User: My target is the HicB protein from Chroococcales: MMKYKGYEAKIEYDEEDRLFFGRVINIKDVIVFDGLSVDELEQAFHEVIDEYLSDCQTLNKTPEKPISQLSSLMSGE

The starting binder is an antibody Fv: VH: QVQLVQSGAEVKKPGSSVKVSCKASGYTGRFYQLHWVRQAPGQGLEWMGIIFSYSGRAYYNQRFKGRVTITADESTSTAYMELSSLRSEDTAVYYCARNTVFGPALAYWGQGTLVTVSS VL: DIVMTQTPLSLSVTPGQPASISCRSSQSLVDDDGINFLHWYLQKPGQSPQLLIYKASDRASGVPDRFSGSGSGTDFTLKISRVEAEDVGVYYCMQTFKLPHTFGQGTKLEIK

Computed backbone of the complex, before any changes:
Amino acid sequence: MMKYKGYEAKIEYDEEDRLFFGRVINIKDVIVFDGLSVDELEQAFHEVIDEYLSDCQTLNKTPEKPISQLSSLMSGE
Amino acid sequence: QVQLVQSGAEVKKPGSSVKVSCKASGYTGRFYQLHWVRQAPGQGLEWMGIIFSYSGRAYYNQRFKGRVTITADESTSTAYMELSSLRSEDTAVYYCARNTVFGPALAYWGQGTLVTVSS
Amino acid sequence: DIVMTQTPLSLSVTPGQPASISCRSSQSLVDDDGINFLHWYLQKPGQSPQLLIYKASDRASGVPDRFSGSGSGTDFTLKISRVEAEDVGVYYCMQTFKLPHTFGQGTKLEIK
């Protein structure tokens, strides 16, 4: 489980394609990344999160917070 | 603003190859899952393939297996699609398109490149 | 491959009247988080496709609220509450749930 700036990603390895895939979890936005090694995948994760935060600011979109944190807050509803 | 600008129209003979470029601009970071989609005259949209920006790995629609090569040059923010062994039925407008970083849909489209294959 | 089937293939609509386009997939497009990987595009005459709706129901930036999307799993609908002259073109649904990604055949909308 990779973590960066409060986001978490799950990692899957596609054995046939020899490719790592990452997807950010506990949010509704679909943020994905990929890499050929664990080091490359971790760099891609950091870059995609930084780009996500930058794009949200440019588009005047509030970045989503992880659902586990939001779920804890929303359970009192 | 993200912009995708494609290379110009081409006229090709059967059996030759074409290479279409797609230059991305209007953003500060590296971001692409870049797709290629084609449209024959009067027909619908056909997905050709994708290149993942971090790994550089490409995946192709099996209908084009062996004829399509998709590449990218990160230093110039340019992707390329090469279609070999051209046939008359490959006459189409070829589009590049990419998603936003937070959604899976193709939010940005190039202007299209007409490739005409005729003898 | 996931087959995407649109109905109708052609619509002729009086301005101001509603329109509805159906898209059916041969497999479910919803993931374990409840996200539907189904998107709608409009291709106006002579133009590139433009995104209207993503994730079944989310409007893209700049898309008027008269466009709405609904559905989940295998059955999806695009609705235009009041058709305007600029809505003319071909509407496509697209799935991005599995590779290869696939489009519906398109629905041509014309003004009567």
């Amino acid at each position: 489980m990779m973590k960066y700036k409060g986001y978490e990603a799950k990692i899957e390895y596609d054995e046939e394609d020899r490719l790592f895939f990452g997807r950010v979890i506990n949010i509704k936005d679909v943020i994905v990344f990929d890499g050929l090694s664990v080091d490359e995948l971790e760099q891609a994760f950091h870059e995609v999160i930084d780009e996500y935060l930058s794009d949200c600011q440019t588009l005047n979109k509030t970045p989503e917070k992880p659902i586990s944190q939001l779920s804890s807050l929303m359970s009192g509803e | 603003q993200v912009q995708l600008v494609q290379s110009g129209a081409e006229v090709k003979k059967p059996g030759s190859s074409v290479k279409v470029s797609c230059k991305a601009s209007g953003y500060t970071g590296r971001f692409y899952q870049l797709h290629w989609v084609r449209q024959a005259p009067g027909q619908g949209l056909e997905w050709m393939g994708i290149i993942f920006s971090y790994s550089g790995r490409a995946y192709y629609n099996q209908r084009f297996k062996g004829r399509v090569t998709i590449t990218a040059d990160e230093s110039t923010s340019t992707a390329y699609m090469e279609l070999s062994s051209l046939r008359s039925e490959d006459t189409a407008v070829y589009y590049c398109a990419r998603n936003t970083v937070f959604g899976p849909a193709l939010a940005y489209w190039g202007q299209g490149t007409l490739v005409t294959v005729s003898s | 491959d996931i087959v995407m089937t649109q109905t109708p293939l052609s619509l002729s609509v009086t301005p101001g009247q509603p329109a509805s386009i159906s898209c059916r997939s041969s497999q479910s497009l919803v993931d374990d988080d409840g996200i539907n990987f189904l998107h709608w595009y409009l291709q106006k005459p002579g133009q590139s496709p433009q995104l209207l709706i993503y994730k079944a129901s989310d409007r893209a930036s700049g898309v008027p609220d008269r466009f709405s999307g609904s559905g989940s799993g295998t059955d999806f609908t695009l609705k235009i509450s009041r058709v305007e002259a600029e809505d003319v073109g071909v509407y496509y649904c697209m799935q991005t749930f599995k590779l290869p990604h696939t489009f519906g055949q398109g629905t041509k909308l014309e003004i009567k």

Where does it sit on the target?

Reply: VH lies across the strand around target Asp34 and the helix carrying Glu47, Glu51, Tyr52 and Asp55. VL meets target Arg23 and the loop around Lys28 and Val30. The structures are modelled, so every binding effect here is a prediction rather than a measurement.

Numbering is sequential along each chain. Binder residues carry VH or VL, and all others are the target's.

User: In CDR-H1, VH Phe31 only grazes Glu51, and VH Gln33 only grazes Val32. Does VH F31R/Q33W weaken or strengthen binding?

Reply: It weakens predicted binding, so the starting design remains our reference, the best so far. VH Arg31 rests on Ala44 and VH Trp33 on Val32, but CDR-H2 loses contacts, including the hydrogen bond from VH Ser55 to Asp34. The new side chains may displace that loop, though neither can be singled out.

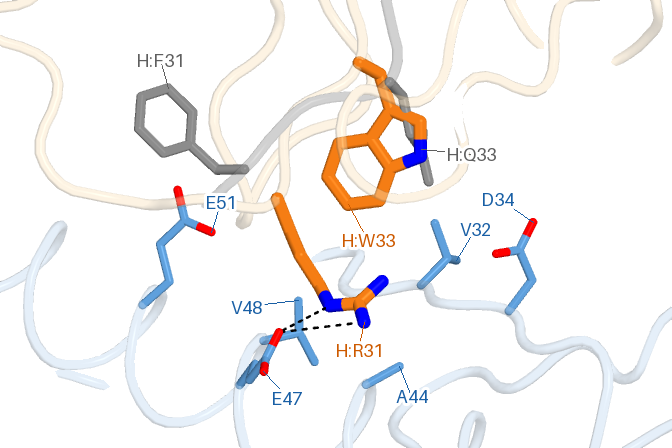
VH F31R/Q33W near Val32, Ala44 and Glu51, with old side chains gray, new ones orange and target residues blue. Each close-up shows one of several predicted models, with close polar atoms joined by dashes; some don't hold up in repeat predictions, and the text doesn't count them.

User: VH Tyr54 in CDR-H2 lies against Phe33, Asp34, Ala44 and Glu47, and VL Phe37 in CDR-L1 against Val30. Might VH Y54L/VL F37P bind more poorly?

Reply: Yes, poorer binding is expected. The pose shifts, VH Leu54 meets Phe21 and Asp34, and VL Pro37 makes no stable contact. New contacts elsewhere, including a salt bridge from VH Arg98 to Asp55, apparently cannot make up for losing the aromatic rings. Proline may also distort its loop.

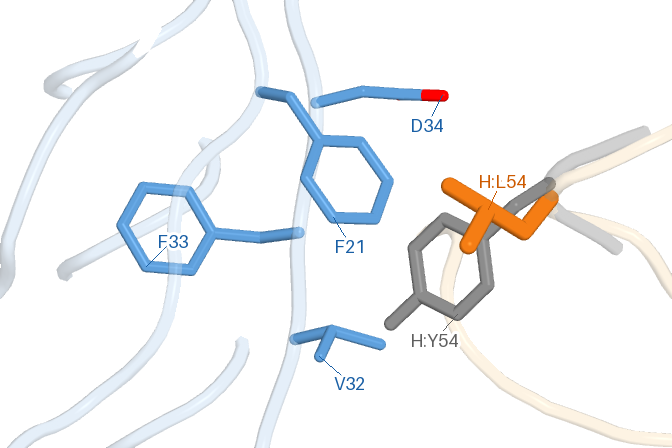
VH Y54L near Phe21, Phe33 and Asp34, with the old binder laid onto the new pose.

User: Take VH Phe31, at the edge of Glu51, and VL Phe37, on Val30. Is binding preserved with VH F31V/VL F37I?

Reply: No, it is predicted to fall. No reliable pose emerges for this variant, so contacts cannot explain the result.

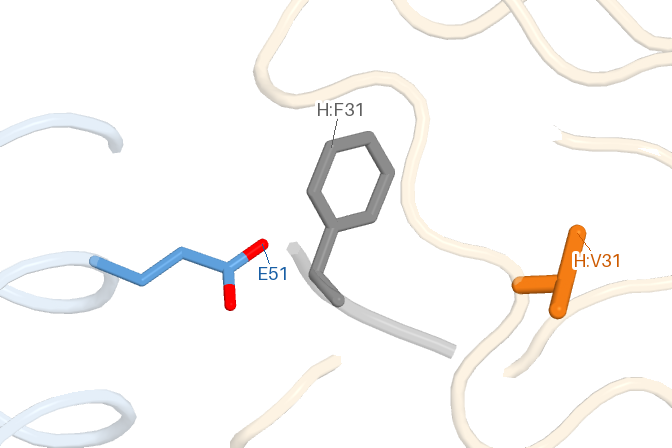
VH F31V near Glu51, with the variant laid onto the earlier design's pose.

User: VH Val101 in CDR-H3 sits against Glu51, Tyr52 and Asp55. With VH V101I, does the binder hold on any differently?

Reply: Yes, it is predicted to hold on better, and this becomes the reference. VH Ile101 keeps those neighbours and also reaches Val48, so its extra carbon probably fills hydrophobic space along the helix. VH Phe31 gains contact with Phe33 and Val48, and VH Arg30 gains a backbone hydrogen bond to Glu51, although CDR-H2 gives up some contacts.

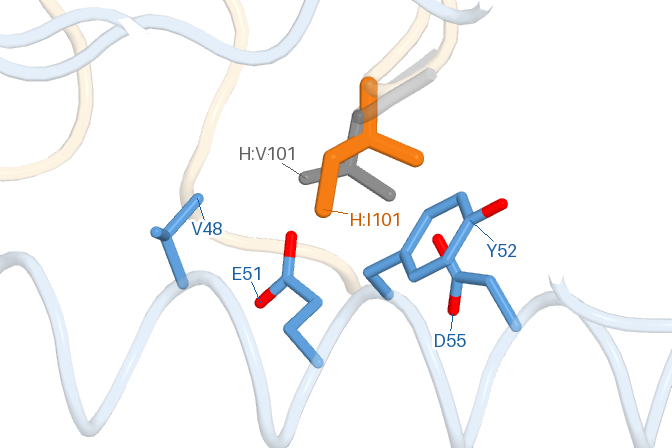
VH V101I among Val48, Glu51, Tyr52 and Asp55.

User: VL Asp33 in CDR-L1 forms a salt bridge with Arg23 and a hydrogen bond to the Asn26 backbone, while VL Phe37 touches Val30. Does VL D33N/F37L weaken or strengthen binding?

Reply: It strengthens predicted binding, and both changes join the reference. VL Asn33 lies against Arg23 and Ile25 and hydrogen-bonds to the backbone of Val24 and Asn26. VL Leu37 only brushes Val30, which VL Ile35 no longer touches. An amide both donates and accepts hydrogen bonds, which may suit exposed backbone, but either change could be responsible.

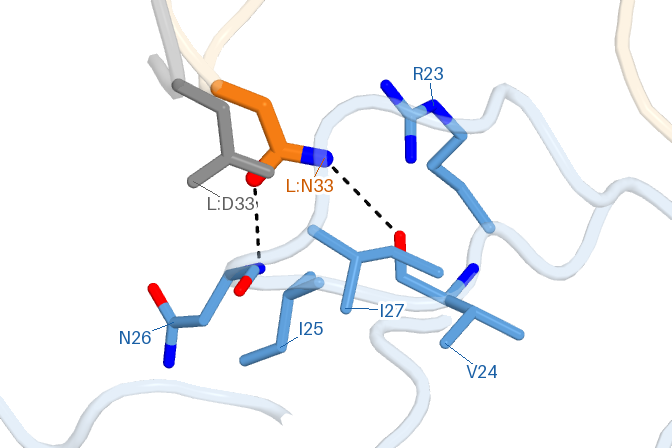
VL D33N beside the target stretch from Arg23 to Ile27.

User: VH Arg57 in CDR-H2 now forms salt bridges with Asp34 and Glu40 and leans on Leu36. Might VH R57A bind more poorly?

Reply: Yes, much poorer binding is expected. VH Ala57 touches only Leu19, and the salt bridges are gone. This acidic patch appears to need a long, positively charged partner.

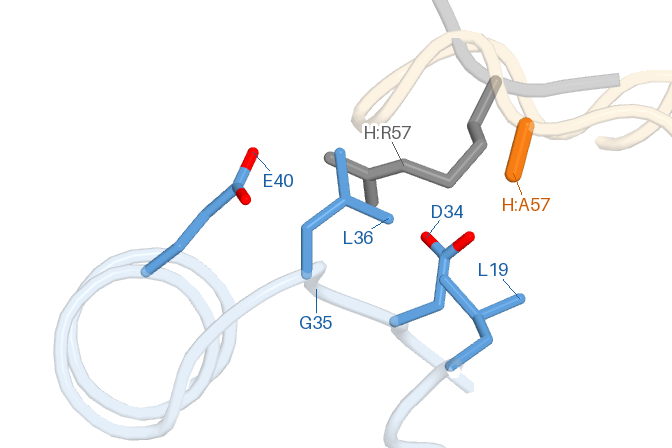
VH R57A with Leu19, Asp34, Leu36 and Glu40.

User: VH Gln33 still just skims Val32. Is binding preserved with VH Q33K?

Reply: No, predicted binding drops sharply. VH Lys33 presses on Val32, and VH Phe102 loses contact with Cys56. Placing a charge against a hydrophobic side chain without an acidic partner is a plausible cost. Tryptophan also touches Val32 in a weaker variant, so closer contact here need not help.

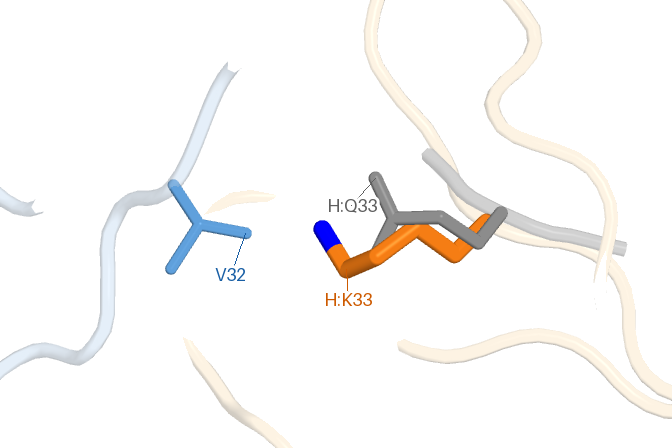
VH Q33K next to Val32.

User: VH Pro104 in CDR-H3 rests on Val30. If we swap in VH P104T, does the hold change?

Reply: Not really; it is predicted to be about the same, and the reference keeps proline. VH Thr104 lightly touches Val30 and Val32, suggesting that the loop can manage without proline's rigid ring.

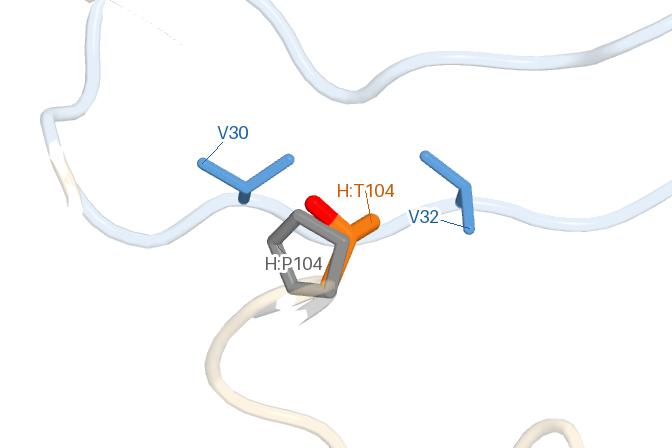
VH P104T beside Val30 and Val32.

User: VH Phe31 now contacts Ala44, Glu47, Val48 and Glu51, with a backbone hydrogen bond to Glu51. VL Asn33 bonds to the backbone of Val24 and Asn26. Does VH F31E/VL N33H weaken or strengthen binding?

Reply: It greatly weakens modelled binding. VH Glu31 keeps only Val48 and Glu51, VL His33 keeps only Ile25, and VH Ile101 loses Val48. Glutamate may be repelled by the acidic helix, and histidine may fit the backbone poorly, but their shares of the loss are unknown.

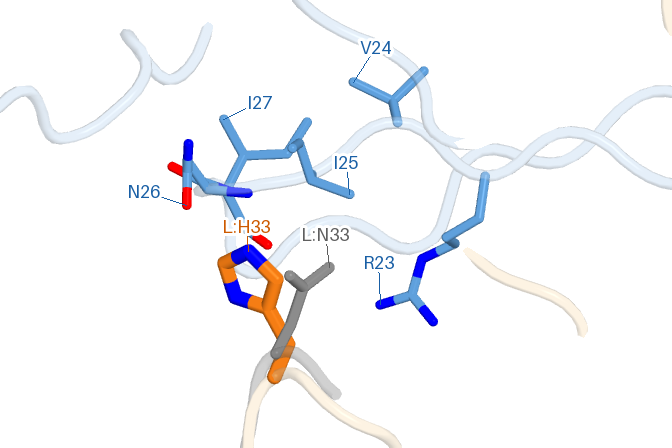
VL N33H near Val24, Ile25 and Asn26.

User: In CDR-H1, VH Gly29 grazes Glu51, while VH Arg30 makes a salt bridge with Glu47 and a backbone hydrogen bond to Glu51. Might VH G29S/R30F bind more poorly?

Reply: Yes, far poorer binding is expected. VH Ser29 brushes Asp55, and VH Phe30 finds no lasting partner. VH Tyr32 gains Glu51, but VH Phe31 loses Ala44 and Glu47, and VH Tyr27 loses its hydrogen bond to Asp55. Losing the charge, glycine's flexibility or both could unseat the loop.

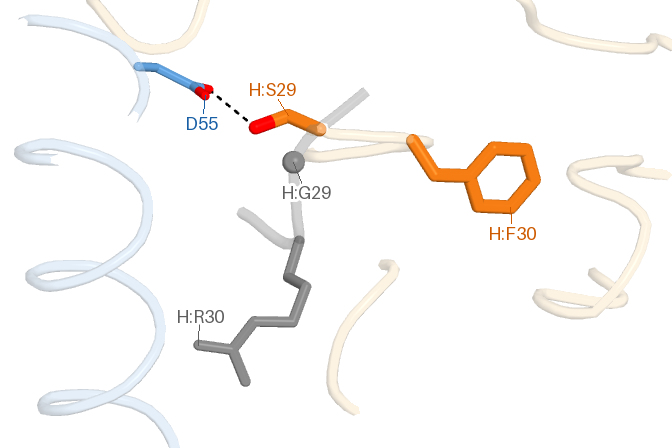
VH G29S/R30F near Asp55, with the old binder laid onto the new pose.

User: VH Gly103 in CDR-H3 shares a backbone-to-backbone hydrogen bond with Val30, which VH Pro104 also touches. Is binding preserved with VH G103N/P104T?

Reply: It is preserved and improved in the prediction, making this the reference. VH Asn103 keeps the backbone bond and adds packing against Val30, while VH Thr104 settles on Val32. Since VH P104T alone makes little difference, the gain probably comes from the asparagine, by itself or together with threonine.

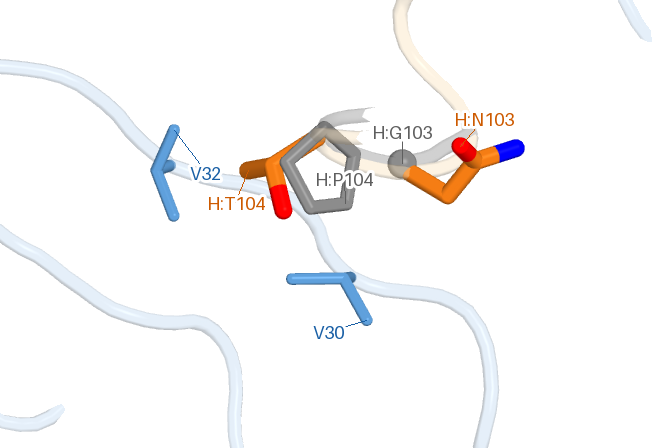
VH G103N/P104T against Val30 and Val32.

User: VH Thr104 now sits on Val32, and VL Lys98 in CDR-L3 has no stable target contact. With VH T104W/VL K98S, does the binder hold on differently?

Reply: Yes, it is predicted to lose much of its hold. VH Trp104 still meets Val32 and VL Ser98 remains unengaged, but VH Tyr27 loses packing with Asp55, and VH Phe31 with Glu51. The bulky ring may nudge the binder off the helix, although an indirect effect of the VL change is also possible.

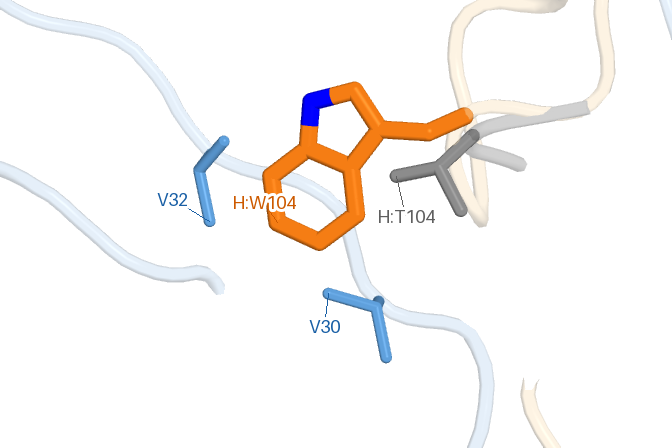
VH T104W near Val30 and Val32, with the old binder laid onto the new pose.

User: VH Ile101 nestles among Val48, Glu51, Tyr52 and Asp55. Does VH I101G weaken or strengthen binding?

Reply: It weakens computed binding. VH Gly101 makes only faint contact with Val30, Ile31 and Tyr52. Isoleucine outperforms both valine and glycine, which supports the idea that this space needs filling.

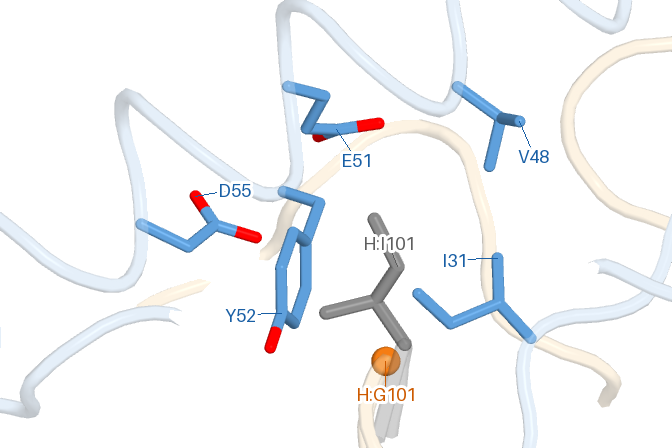
VH I101G with Ile31, Val48, Glu51, Tyr52 and Asp55.

User: VL Asn33 touches Ile25 and bonds to the backbone of Val24 and Asn26. Might the reversal VL N33D bind more poorly?

Reply: No; similar binding is expected, and the reference keeps asparagine. VL Asp33 retains Ile25 and the Asn26 bond but loses the Val24 bond, which therefore seems to matter little. The earlier paired gain may owe something to VL F37L, though no variant tests that change alone.

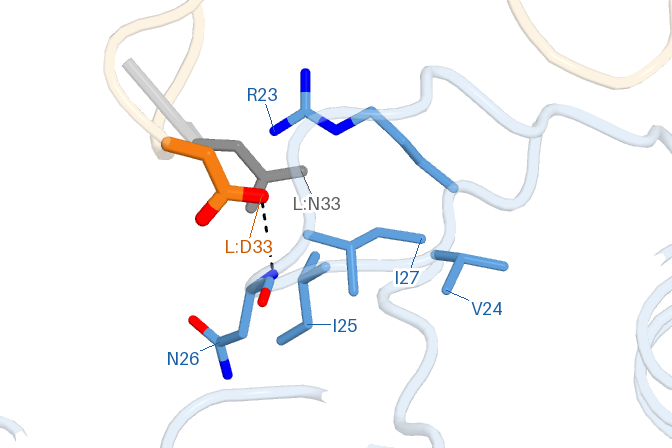
VL N33D beside Val24, Ile25 and Asn26.

User: VH Ser55 in CDR-H2 hydrogen-bonds to Asp34, and VL Asn33 has those same backbone bonds. Is binding preserved with VH S55D/VL N33D?

Reply: No, it is predicted to fall steeply. The binder adopts a different pose in which neither aspartate keeps a stable contact. Because VL N33D alone is tolerated, VH S55D is the likelier cause, probably through repulsion from Asp34.

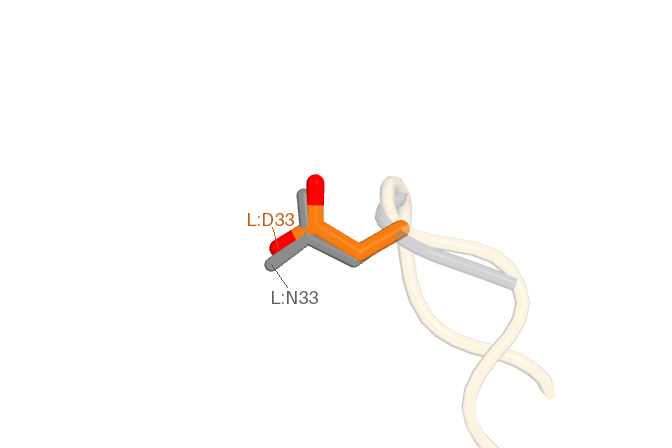
VL N33D with the old binder laid onto the new pose and no target residue close enough to draw.

User: VH Phe102 in CDR-H3 contacts Asp29, Tyr52, Asp55, Cys56, Leu59 and Lys61, and its backbone pairs with that of Val30. Does VH F102Y change the hold?

Reply: Yes, the predicted hold loosens. VH Tyr102 keeps the backbone bond but loses Asp55, Cys56 and Leu59, while CDR-H1 loses hydrogen bonds to Glu51 and Asp55. The added hydroxyl may fit poorly in this partly hydrophobic pocket.

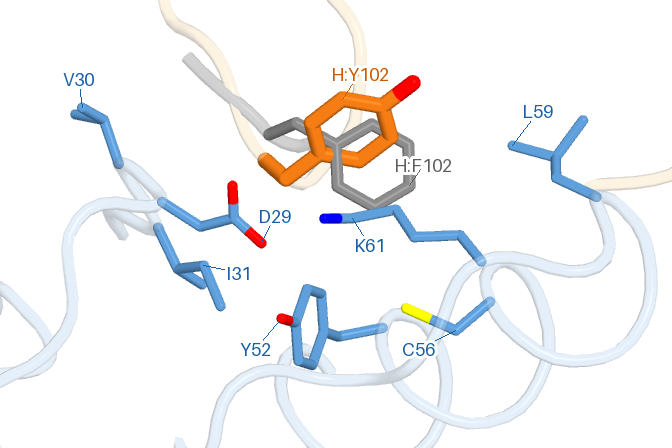
VH F102Y among Asp29, Tyr52, Cys56, Leu59 and Lys61.

User: Which design is best overall?

Reply: The one carrying VH V101I/G103N/P104T and VL D33N/F37L. It is predicted to bind far better than the start, with a confidently modelled interface.

Its sequence is: VH: QVQLVQSGAEVKKPGSSVKVSCKASGYTGRFYQLHWVRQAPGQGLEWMGIIFSYSGRAYYNQRFKGRVTITADESTSTAYMELSSLRSEDTAVYYCARNTIFNTALAYWGQGTLVTVSS VL: DIVMTQTPLSLSVTPGQPASISCRSSQSLVDDNGINLLHWYLQKPGQSPQLLIYKASDRASGVPDRFSGSGSGTDFTLKISRVEAEDVGVYYCMQTFKLPHTFGQGTKLEIK

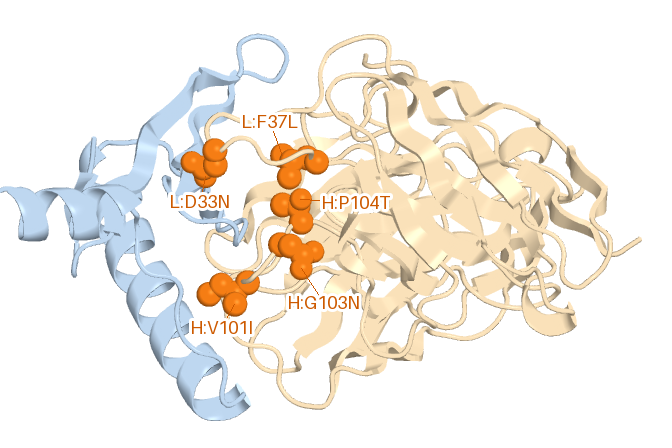
The whole final complex, with the target pale blue, the binder pale orange and side chains that differ from the start as orange spheres.

User: What does this target want from a binder?

Reply: The predictions favor a closely fitted hydrophobic centre, with VH Ile101 against Val48 and Tyr52, and VH Phe102 reaching Cys56 and Leu59. Beside it, CDR-H3 pairs with the Val30 backbone, and the modest side chains of VH Asn103 and VH Thr104 cover Val30 and Val32.

Around that centre, they favor positive charges facing the target's acids: VH Arg57 at Asp34 and Glu40, and probably VH Arg30 at Glu47. Small, neutral VH Ser55 suits Asp34. Aromatic VH Phe31 and VH Tyr54 line the helix, though the evidence for them comes from paired changes. On the other side, VL Asp31 pairs with Arg23, VL Leu37 meets Val30, and VL position 33 accepts asparagine or aspartate.

They disfavor removing VH Arg57, shrinking VH Ile101, adding a hydroxyl to VH Phe102 or putting lysine at VH position 33. Less directly, they also argue against great bulk at VH position 104 and against acidic side chains at VH positions 31 and 55, where the target is already negatively charged.